# A nanobody against a helical surface of an enterobacterial cytochrome

The target is a protein from Enterobacteriaceae annotated as a cytochrome, and the sequence here may be just one domain of it.

Target sequence: MTNETKPLTDFDQMMKDLSAENKPVEFGKYTFYVRPMTVAEYNIHTENDDKLSRDEETIFRCTMNKDGSQMFTNIEQVKLLNVQLRRVLIGNIAHLTLYIDPAVFEKK

The site is mostly helical, with some loop residues, and mixes nonpolar, polar and charged side chains. The binder is a 114-residue nanobody that meets it with all three CDR loops.

Starting design: QVQLVESGGGLVQAEGSLRLSCLVSGDLFSLFKMGWYRQAPGKQREFVARINVVGSLKYADSVRGRFTISKDNSKKTLYLQMGSLQPEDTAVYYCRLSAFDDYWGQGTQVTVSS

In silico complex, binder last:
């Protein structure tokens, strides 16, 4: 095993590695994938006082296909989601954005 | 669970100064959009100043140049330095923190006498 002297100088590689960690979210027999917001997206989210459109835009940006591409191509698709699915998606995106996964603290 | 404790209000002469503090409990202080609002008797609560999550500042026109918002991440405290106070600044001042939910302080009374 060799410690590289410049493991943190490749920003593009770091961004690819981070994006591969989309979280699966189960809803009935369906699986969705979500990612955390970036800092810029979080700022946009917190600046929007209209909670309904705020959450719709965040779900639109942060819900992914299994392959990492964006699941929704039109925000109107998000407006068709039932209330329970909306809550599950926004709740998981919020959790990923604000909190460290508890499993990280178990056994190191 | 976020708790907010405001302090620094009181009675002050016109042209005087006060510094308001809002002490925040919890681990996520640096991730909140933070601000101050005020409400005079018989009026709607109005915006005073805020720091957004990327550190950008915004002020109401009525206080620009006289008030300064700031924060100290290590002390988990939001501040409002109020200078050149006028009787029209008399109000209850509230701190507000925003993420996915909104949190409001209890308010602190500022009274500016002529």
């Amino acid at each position: 095993m060799t410690n590289e002297t410049k493991p943190l100088t490749d920003f593009d590689q770091m961004m690819k590695d981070l994006s591969a960690e989309n979280k699966p979210v189960e809803f009935g027999k369906y699986t969705f994938y979500v990612r955390p917001m970036t800092v810029a997206e979080y700022n946009i989210h917190t600046e929007n006082d209209d909670k309904l459109s705020r959450d719709e835009e965040t779900i639109f940006r942060c819900t992914m296909n299994k392959d990492g591409s964006q699941m929704f191509t039109n925000i109107e698709q998000v407006k068709l989601l039932n209330v329970q699915l909306r809550r599950v998606l926004i709740g998981n995106i919020a959790h990923l954005t604000l909190y460290i996964d508890p499993a990280v603290f178990e056994k190191k | 669970q976020v708790q907010l404790v405001e302090s620094g209000g009181g009675l002050v002469q016109a042209e005087g100064s006060l510094r308001l503090s809002c002490l925040v409990s919890g681990d996520l202080f640096s991730l909140f959009k933070m601000g101050w609002y005020r409400q005079a008797p018989g009026k709607q609560r109005e915006f005073v100043a805020r720091i957004n999550v990327v550190g950008s500042l915004k002020y109401a026109d009525s206080v620009r140049g006289r008030f300064t918002i700031s924060k100290d991440n290590s002390k988990k405290t939001l501040y409002l330095q109020m200078g050149s106070l006028q009787p029209e600044d008399t109000a209850v001042y509230y701190c507000r923190l925003s993420a996915f939910d909104d949190y409001w302080g209890q308010g602190t009374q500022v009274t500016v006498s002529s």

Numbering runs sequentially along each chain rather than following an antibody scheme, and every swap is in the binder. All structures and binding effects here are computed, so however plausible they look, none has been measured.

## CDR3, from its base to its tip

The first variant changes arginine 96, which only grazes the target's Asp49, to serine. Predicted recognition of the target is intact. Ser96 makes no lasting contact, and the binder's Asn52 loses its hydrogen bond to the target's Glu47. The arginine apparently contributes little, and the starting design stays in place.

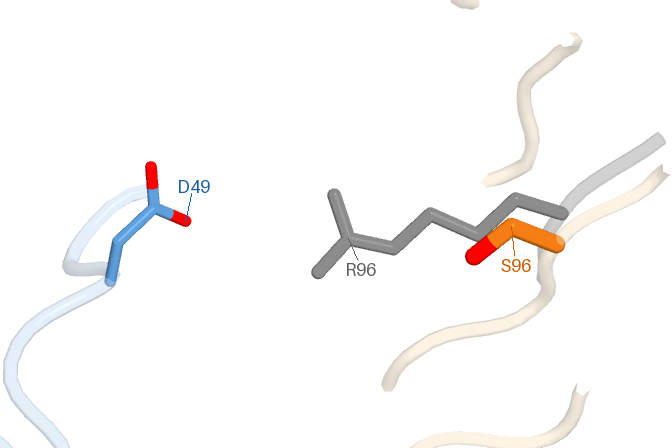
Arginine 96 to serine near the target's Asp49, with the old side chain in gray, the new one in orange and target residues in blue. Here and below, any dashes link polar atoms that lie close in one sampled model; the discussion ignores those that don't recur across predictions.

Serine 98 sits at the edge of contact with the target's Thr46. Swapping it to isoleucine produces a predicted gain in binding, and this becomes the best design so far. Ile98 rests against Thr46, plausibly because a branched hydrocarbon can cover the threonine's methyl group. Elsewhere, the binder's Leu31 reaches the target's Leu98, Arg96 forms a salt bridge with the target's Asp49, and the backbone of Phe100 hydrogen-bonds to the target's Lys51.

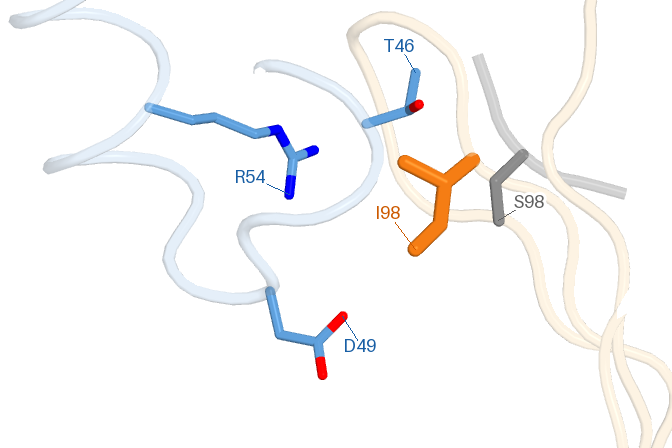
Serine 98 to isoleucine, with the target's Thr46, Asp49 and Arg54.

Phenylalanine 100 nestles among the target's Met37, His45, Ile90, Ala94, Thr97 and Leu98, while its backbone bonds to the target's Lys51 and Arg54. Changing it to methionine is, in a word, worse, and by a large predicted margin. The variant cannot be placed reliably on the target. With the loop as it stands, a flexible chain may not seat itself as well as the ring does.

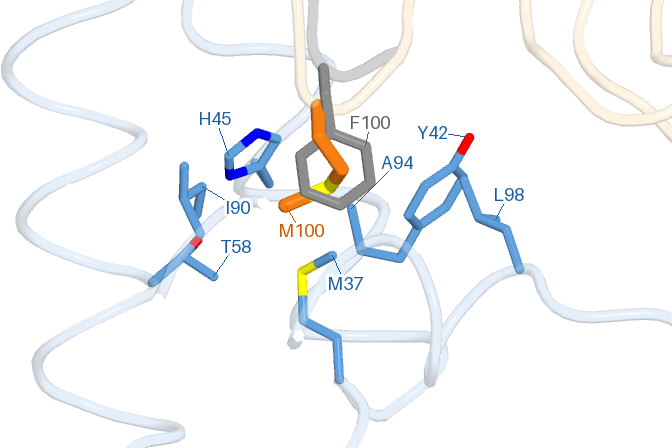
Phenylalanine 100 to methionine among the target's Met37, Tyr42, His45, Thr58, Ile90, Ala94 and Leu98.

## CDR1 and CDR2 along the Tyr42 helix

Next, leucine 31 goes to phenylalanine. This CDR1 leucine lies against the target's Leu98, and its backbone hydrogen-bonds to the target's Tyr42. The variant's modelled affinity seems far lower than that of the best design so far. No dependable binding mode emerges, perhaps because the ring does not fit the space that leucine fills.

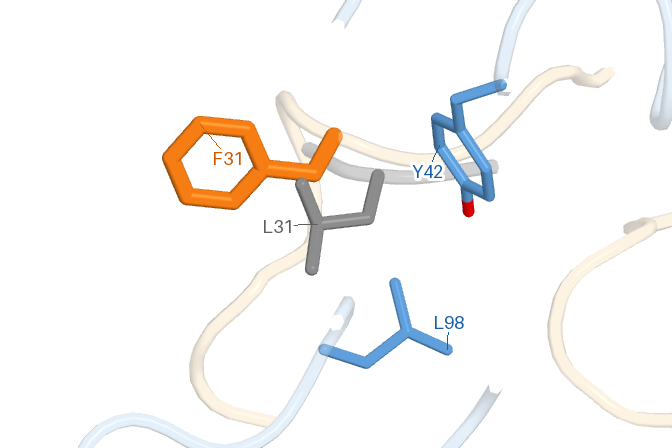
Leucine 31 to phenylalanine beside the target's Tyr42 and Leu98.

Another variant combines leucine 31 to proline with aspartate 101 to alanine; that CDR3 aspartate forms a salt bridge with the target's Lys51. The prediction flags a large loss of affinity, and the docking is uncertain. Proline constrains the backbone and alanine removes a charge, so either could be responsible.

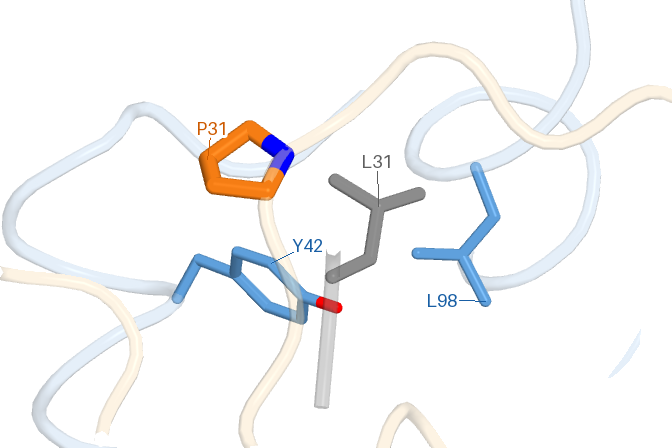
Leucine 31 to proline beside the target's Tyr42 and Leu98.

Valine 54, in CDR2, leans on the target's Asn43. When it is swapped to glycine, predicted recognition is much poorer, with no trustworthy placement. Glycine offers no side chain to cover Asn43 and may also loosen the loop.

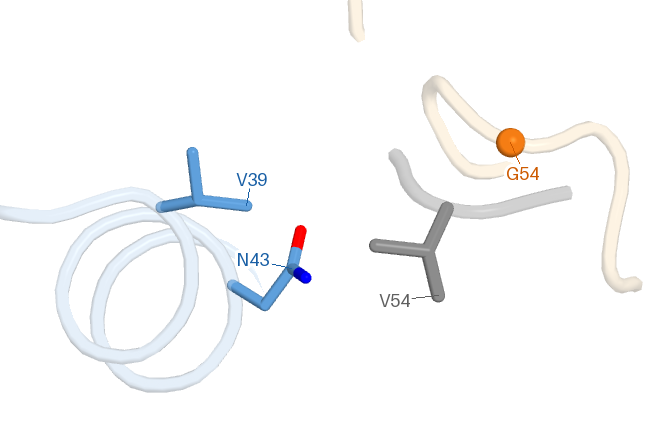
Valine 54 to glycine near the target's Val39 and Asn43.

Valine 53 fits against the target's Tyr42, Asn43 and Thr46, while alanine 99 only skims the target's Tyr42, His45, Thr46 and Arg54. Changing both to methionine produces a large loss in predicted binding and leaves the complex ill defined. Long side chains could crowd the helix at either spot, and the pair does not tell us which.

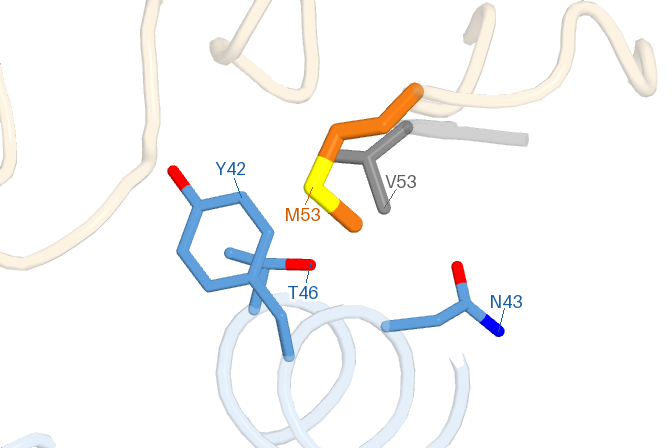
Valine 53 to methionine, laid onto the earlier design's pose, with the target's Tyr42, Asn43 and Thr46.

## Polar contacts and their neighbors

Asparagine 52 hydrogen-bonds to the target's Asn43 and Glu47. It goes to histidine, together with phenylalanine 100 to isoleucine in the largely nonpolar pocket around the target's Ile90. My short verdict on the prediction is much worse. There is no credible complex to inspect, but histidine may misplace the hydrogen bonds, or isoleucine may fit the pocket badly.

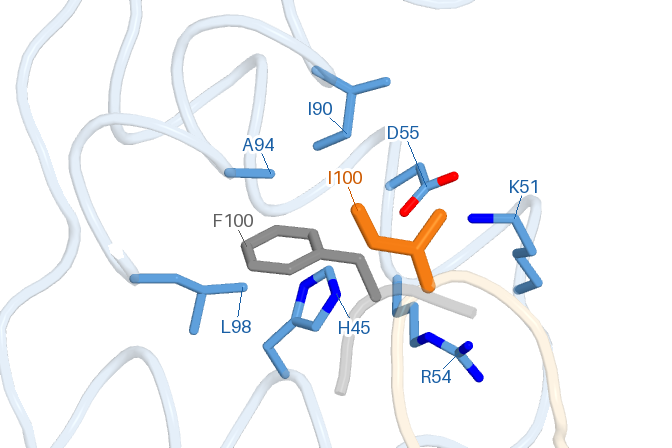
Phenylalanine 100 to isoleucine, laid onto the earlier design's pose, with the target's His45, Lys51, Arg54, Asp55, Ile90, Ala94 and Leu98.

Leucine 31 to alanine is paired with aspartate 102 to tyrosine. The leucine contacts the target's Tyr42 and Leu98, and the aspartate forms a salt bridge with the target's Arg54. Computed affinity appears far lower, and the binder finds no settled position. Both a nonpolar contact and a charge pair are at stake, so the cost cannot be assigned.

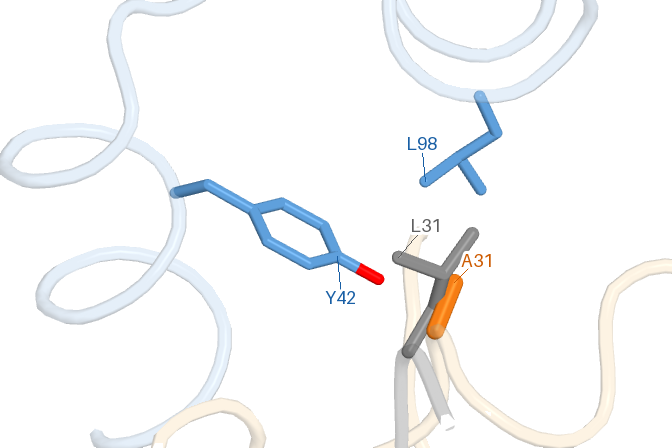
Leucine 31 to alanine beside the target's Tyr42 and Leu98.

Arginine 50 pairs with the target's Glu47, as aspartate 101 does with the target's Lys51. Swapping the arginine to asparagine and the aspartate to tyrosine raises a flag for lower predicted affinity. The placement is again doubtful. Neutral side chains cannot keep those salt bridges, which is a likely cause, though their shares are unknown.

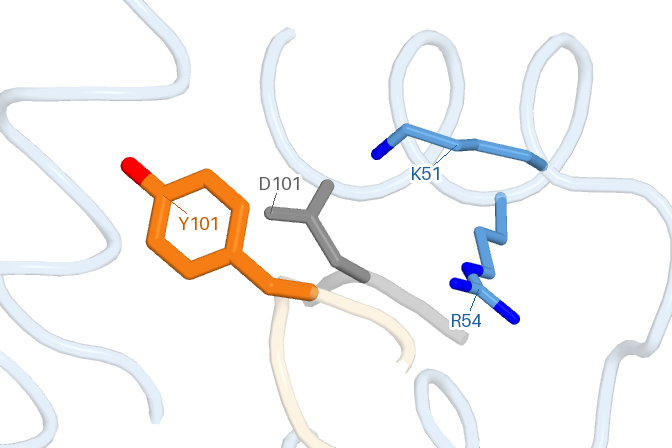
Aspartate 101 to tyrosine near the target's Lys51 and Arg54.

The next variant takes asparagine 52, the partner of the target's Asn43 and Glu47, to isoleucine, and arginine 96, the partner of the target's Asp49, to asparagine. Modelled recognition is far poorer, with no convincing arrangement of the two chains. I suspect the isoleucine, whose side chain cannot hydrogen-bond, since serine was tolerated at 96. Neither swap is tested alone, however.

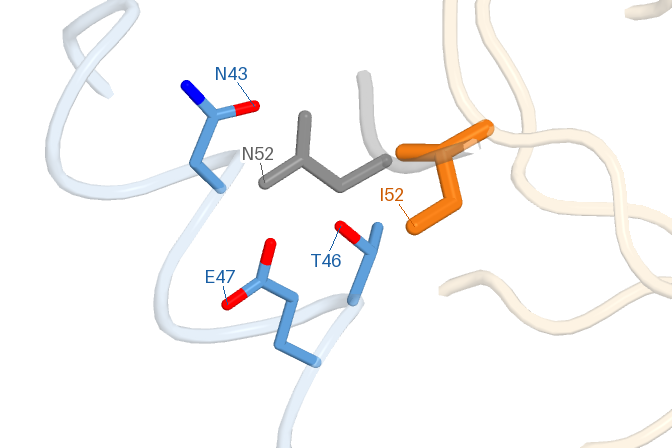
Asparagine 52 to isoleucine, with the target's Asn43, Thr46 and Glu47.

Aspartate 101 to leucine alters just the residue paired with the target's Lys51. It produces a large predicted loss in binding, and the model cannot settle on a complex. Leucine is roughly aspartate's shape without the charge, which suggests that the carboxylate matters beside the target's Lys51 and Arg54.

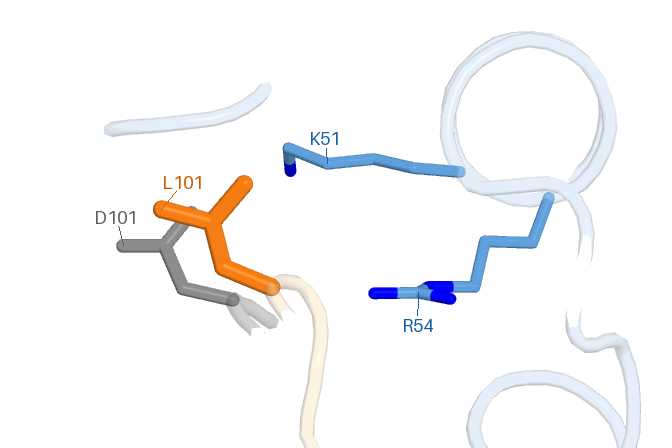
Aspartate 101 to leucine, laid onto the earlier design's pose, with the target's Lys51 and Arg54.

Arginine 96, with its salt bridge to the target's Asp49, now goes to tyrosine. In a word, the prediction is neutral. Tyr96 has no persistent partner on the target, so this salt bridge looks dispensable. The Ile98 design remains the best so far.

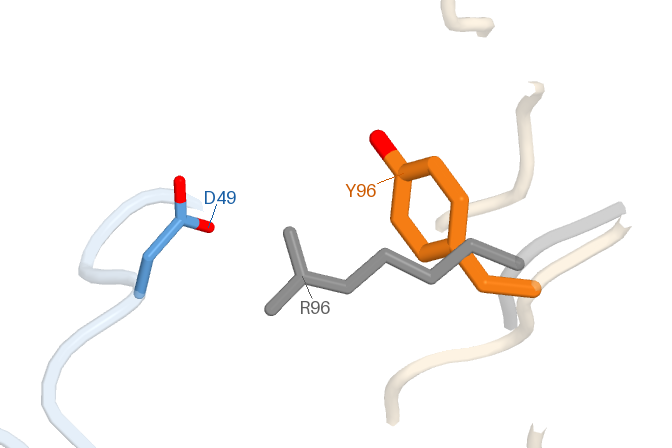
Arginine 96 to tyrosine near the target's Asp49.

## The charged stretch from Glu47 to Arg54

Lysine 33, in CDR1, lies along the target's Thr46 and Glu47, bonds to the Thr46 backbone and forms salt bridges with Glu47 and Asp49. It goes to arginine, while alanine 99, still only skimming the target, goes to glycine. Predicted affinity seems higher, and both swaps are carried forward.

Arg33 keeps the salt bridges and the Thr46 contacts, and adds a hydrogen bond to the backbone of the target's Glu47. The Gly99 backbone bonds to the target's Arg54. The binder's Phe100 now reaches the target's Tyr42, although Leu28 leaves the target's Tyr99. Arginine's broader hydrogen-bonding group and glycine's backbone freedom could each help.

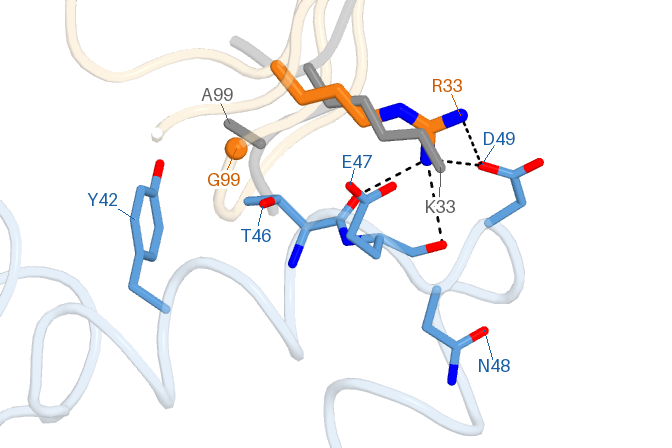
Lysine 33 to arginine and alanine 99 to glycine, with the target's Tyr42, Thr46, Glu47, Asn48 and Asp49.

Aspartate 27 has no regular contact with the target, and aspartate 101 now only brushes the target's Lys51 and Arg54. Changing both to glutamate registers as probably no change in predicted affinity, and the pair is not kept. Glu27 stays clear of the target and Glu101 grazes its Lys51. The binder's Tyr37 gains a hydrogen bond to the target's Asp49, while Arg96 comes near the like-charged Arg54 of the target. Keeping the negative charge may be why 101 tolerates this swap.

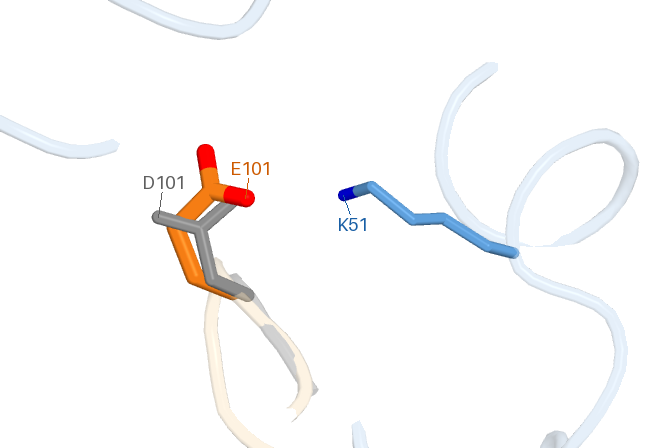
Aspartate 101 to glutamate near the target's Lys51.

Arginine 33, which engages the target's Thr46, Glu47 and Asp49, is swapped to serine. Predicted recognition is poorer, so the arginine stays. Ser33 still touches Thr46 but loses the salt bridges and backbone bonds, and the binder's Val53 slips off Thr46. The binder's Tyr37, Arg50 and Arg96 all pick up bonds to the target's Asp49, apparently without replacing what a long, positive side chain provides at 33.

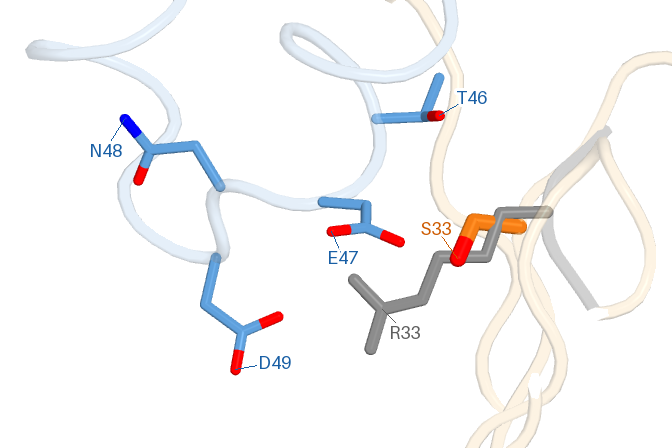
Arginine 33 to serine, with the target's Thr46, Glu47, Asn48 and Asp49.

## The Ile90 pocket and the Asn43 edge

Phenylalanine 100 now contacts the target's Met37, Tyr42, His45, Ile90, Ala94, Thr97 and Leu98, with a backbone bond to the target's Lys51. Introduced into the best design so far, phenylalanine 100 to methionine produces a predicted gain in binding and is kept. Met100 holds all those contacts except Thr97, and the binder's Leu28 returns to the target's Tyr99.

The same swap was heavily penalized before Arg33 and Gly99 arrived. Perhaps the adjacent glycine lets methionine settle into the pocket, but the similar contact patterns do not explain the reversal.

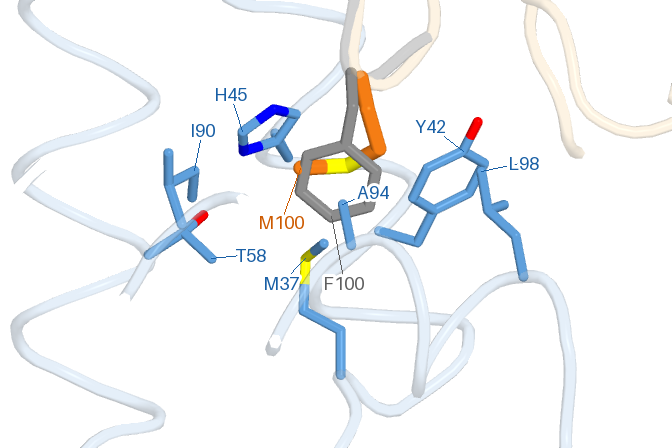
Phenylalanine 100 to methionine among the target's Met37, Tyr42, His45, Thr58, Ile90, Ala94 and Leu98.

Valine 54, resting on the target's Asn43, goes to leucine, along with arginine 96 to tyrosine; that arginine is again only just in reach of the target's Asp49. The prediction, in a word, is better, and both swaps are kept. Leu54 still lies on Asn43, Tyr96 makes no lasting contact, and Arg33 loses its bond to the target's Glu47 backbone. Leucine may cover Asn43 more fully, and Tyr96 alone was neutral in an earlier design, but nothing here isolates the source of the gain.

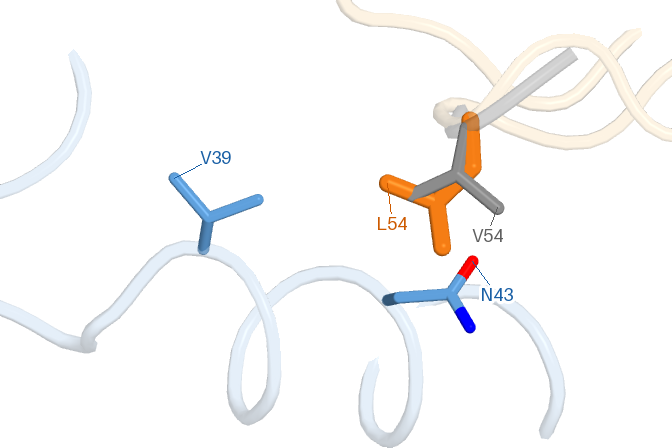
Valine 54 to leucine near the target's Val39 and Asn43.

## What this target wants

The best design overall carries Arg33, Leu54, Tyr96, Ile98, Gly99 and Met100. It is predicted to bind far better than the starting design, with moderate confidence in the modelled interface.

Final design: QVQLVESGGGLVQAEGSLRLSCLVSGDLFSLFRMGWYRQAPGKQREFVARINVLGSLKYADSVRGRFTISKDNSKKTLYLQMGSLQPEDTAVYYCYLIGMDDYWGQGTQVTVSS

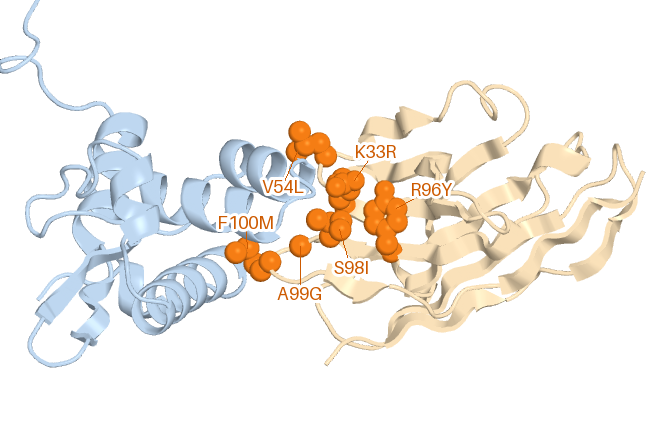
The whole final complex, with the target in pale blue, the binder in pale orange and the side chains that differ from the start as orange spheres.

The predictions favor a hydrophobic side chain at binder position 100, in the pocket lined by the target's Met37, Tyr42, His45, Ile90, Ala94 and Leu98. Phenylalanine is preferred alongside Lys33 and Ala99, and methionine alongside Arg33 and Gly99, so a swap rejected in one setting can deserve another try. Around the pocket they favor aliphatic binder residues: Leu31 against the target's Leu98, Ile98 on its Thr46, and Val53 and Leu54 along the helix at its Asn43.

They also favor complementary charge. The binder's Arg33 faces the target's Glu47 and Asp49, with Arg50 and Asn52 also engaging Glu47. Acidic side chains at binder positions 101 and 102 meet the target's Lys51 and Arg54. The evidence for 50, 52, 53 and 102 is weaker, since they change only in paired swaps, while 96 accepts serine or tyrosine.

The clearest things to avoid, on these predictions, are phenylalanine at 31, glycine at 54, a short neutral side chain at 33 and a hydrophobic replacement for the acid at 101.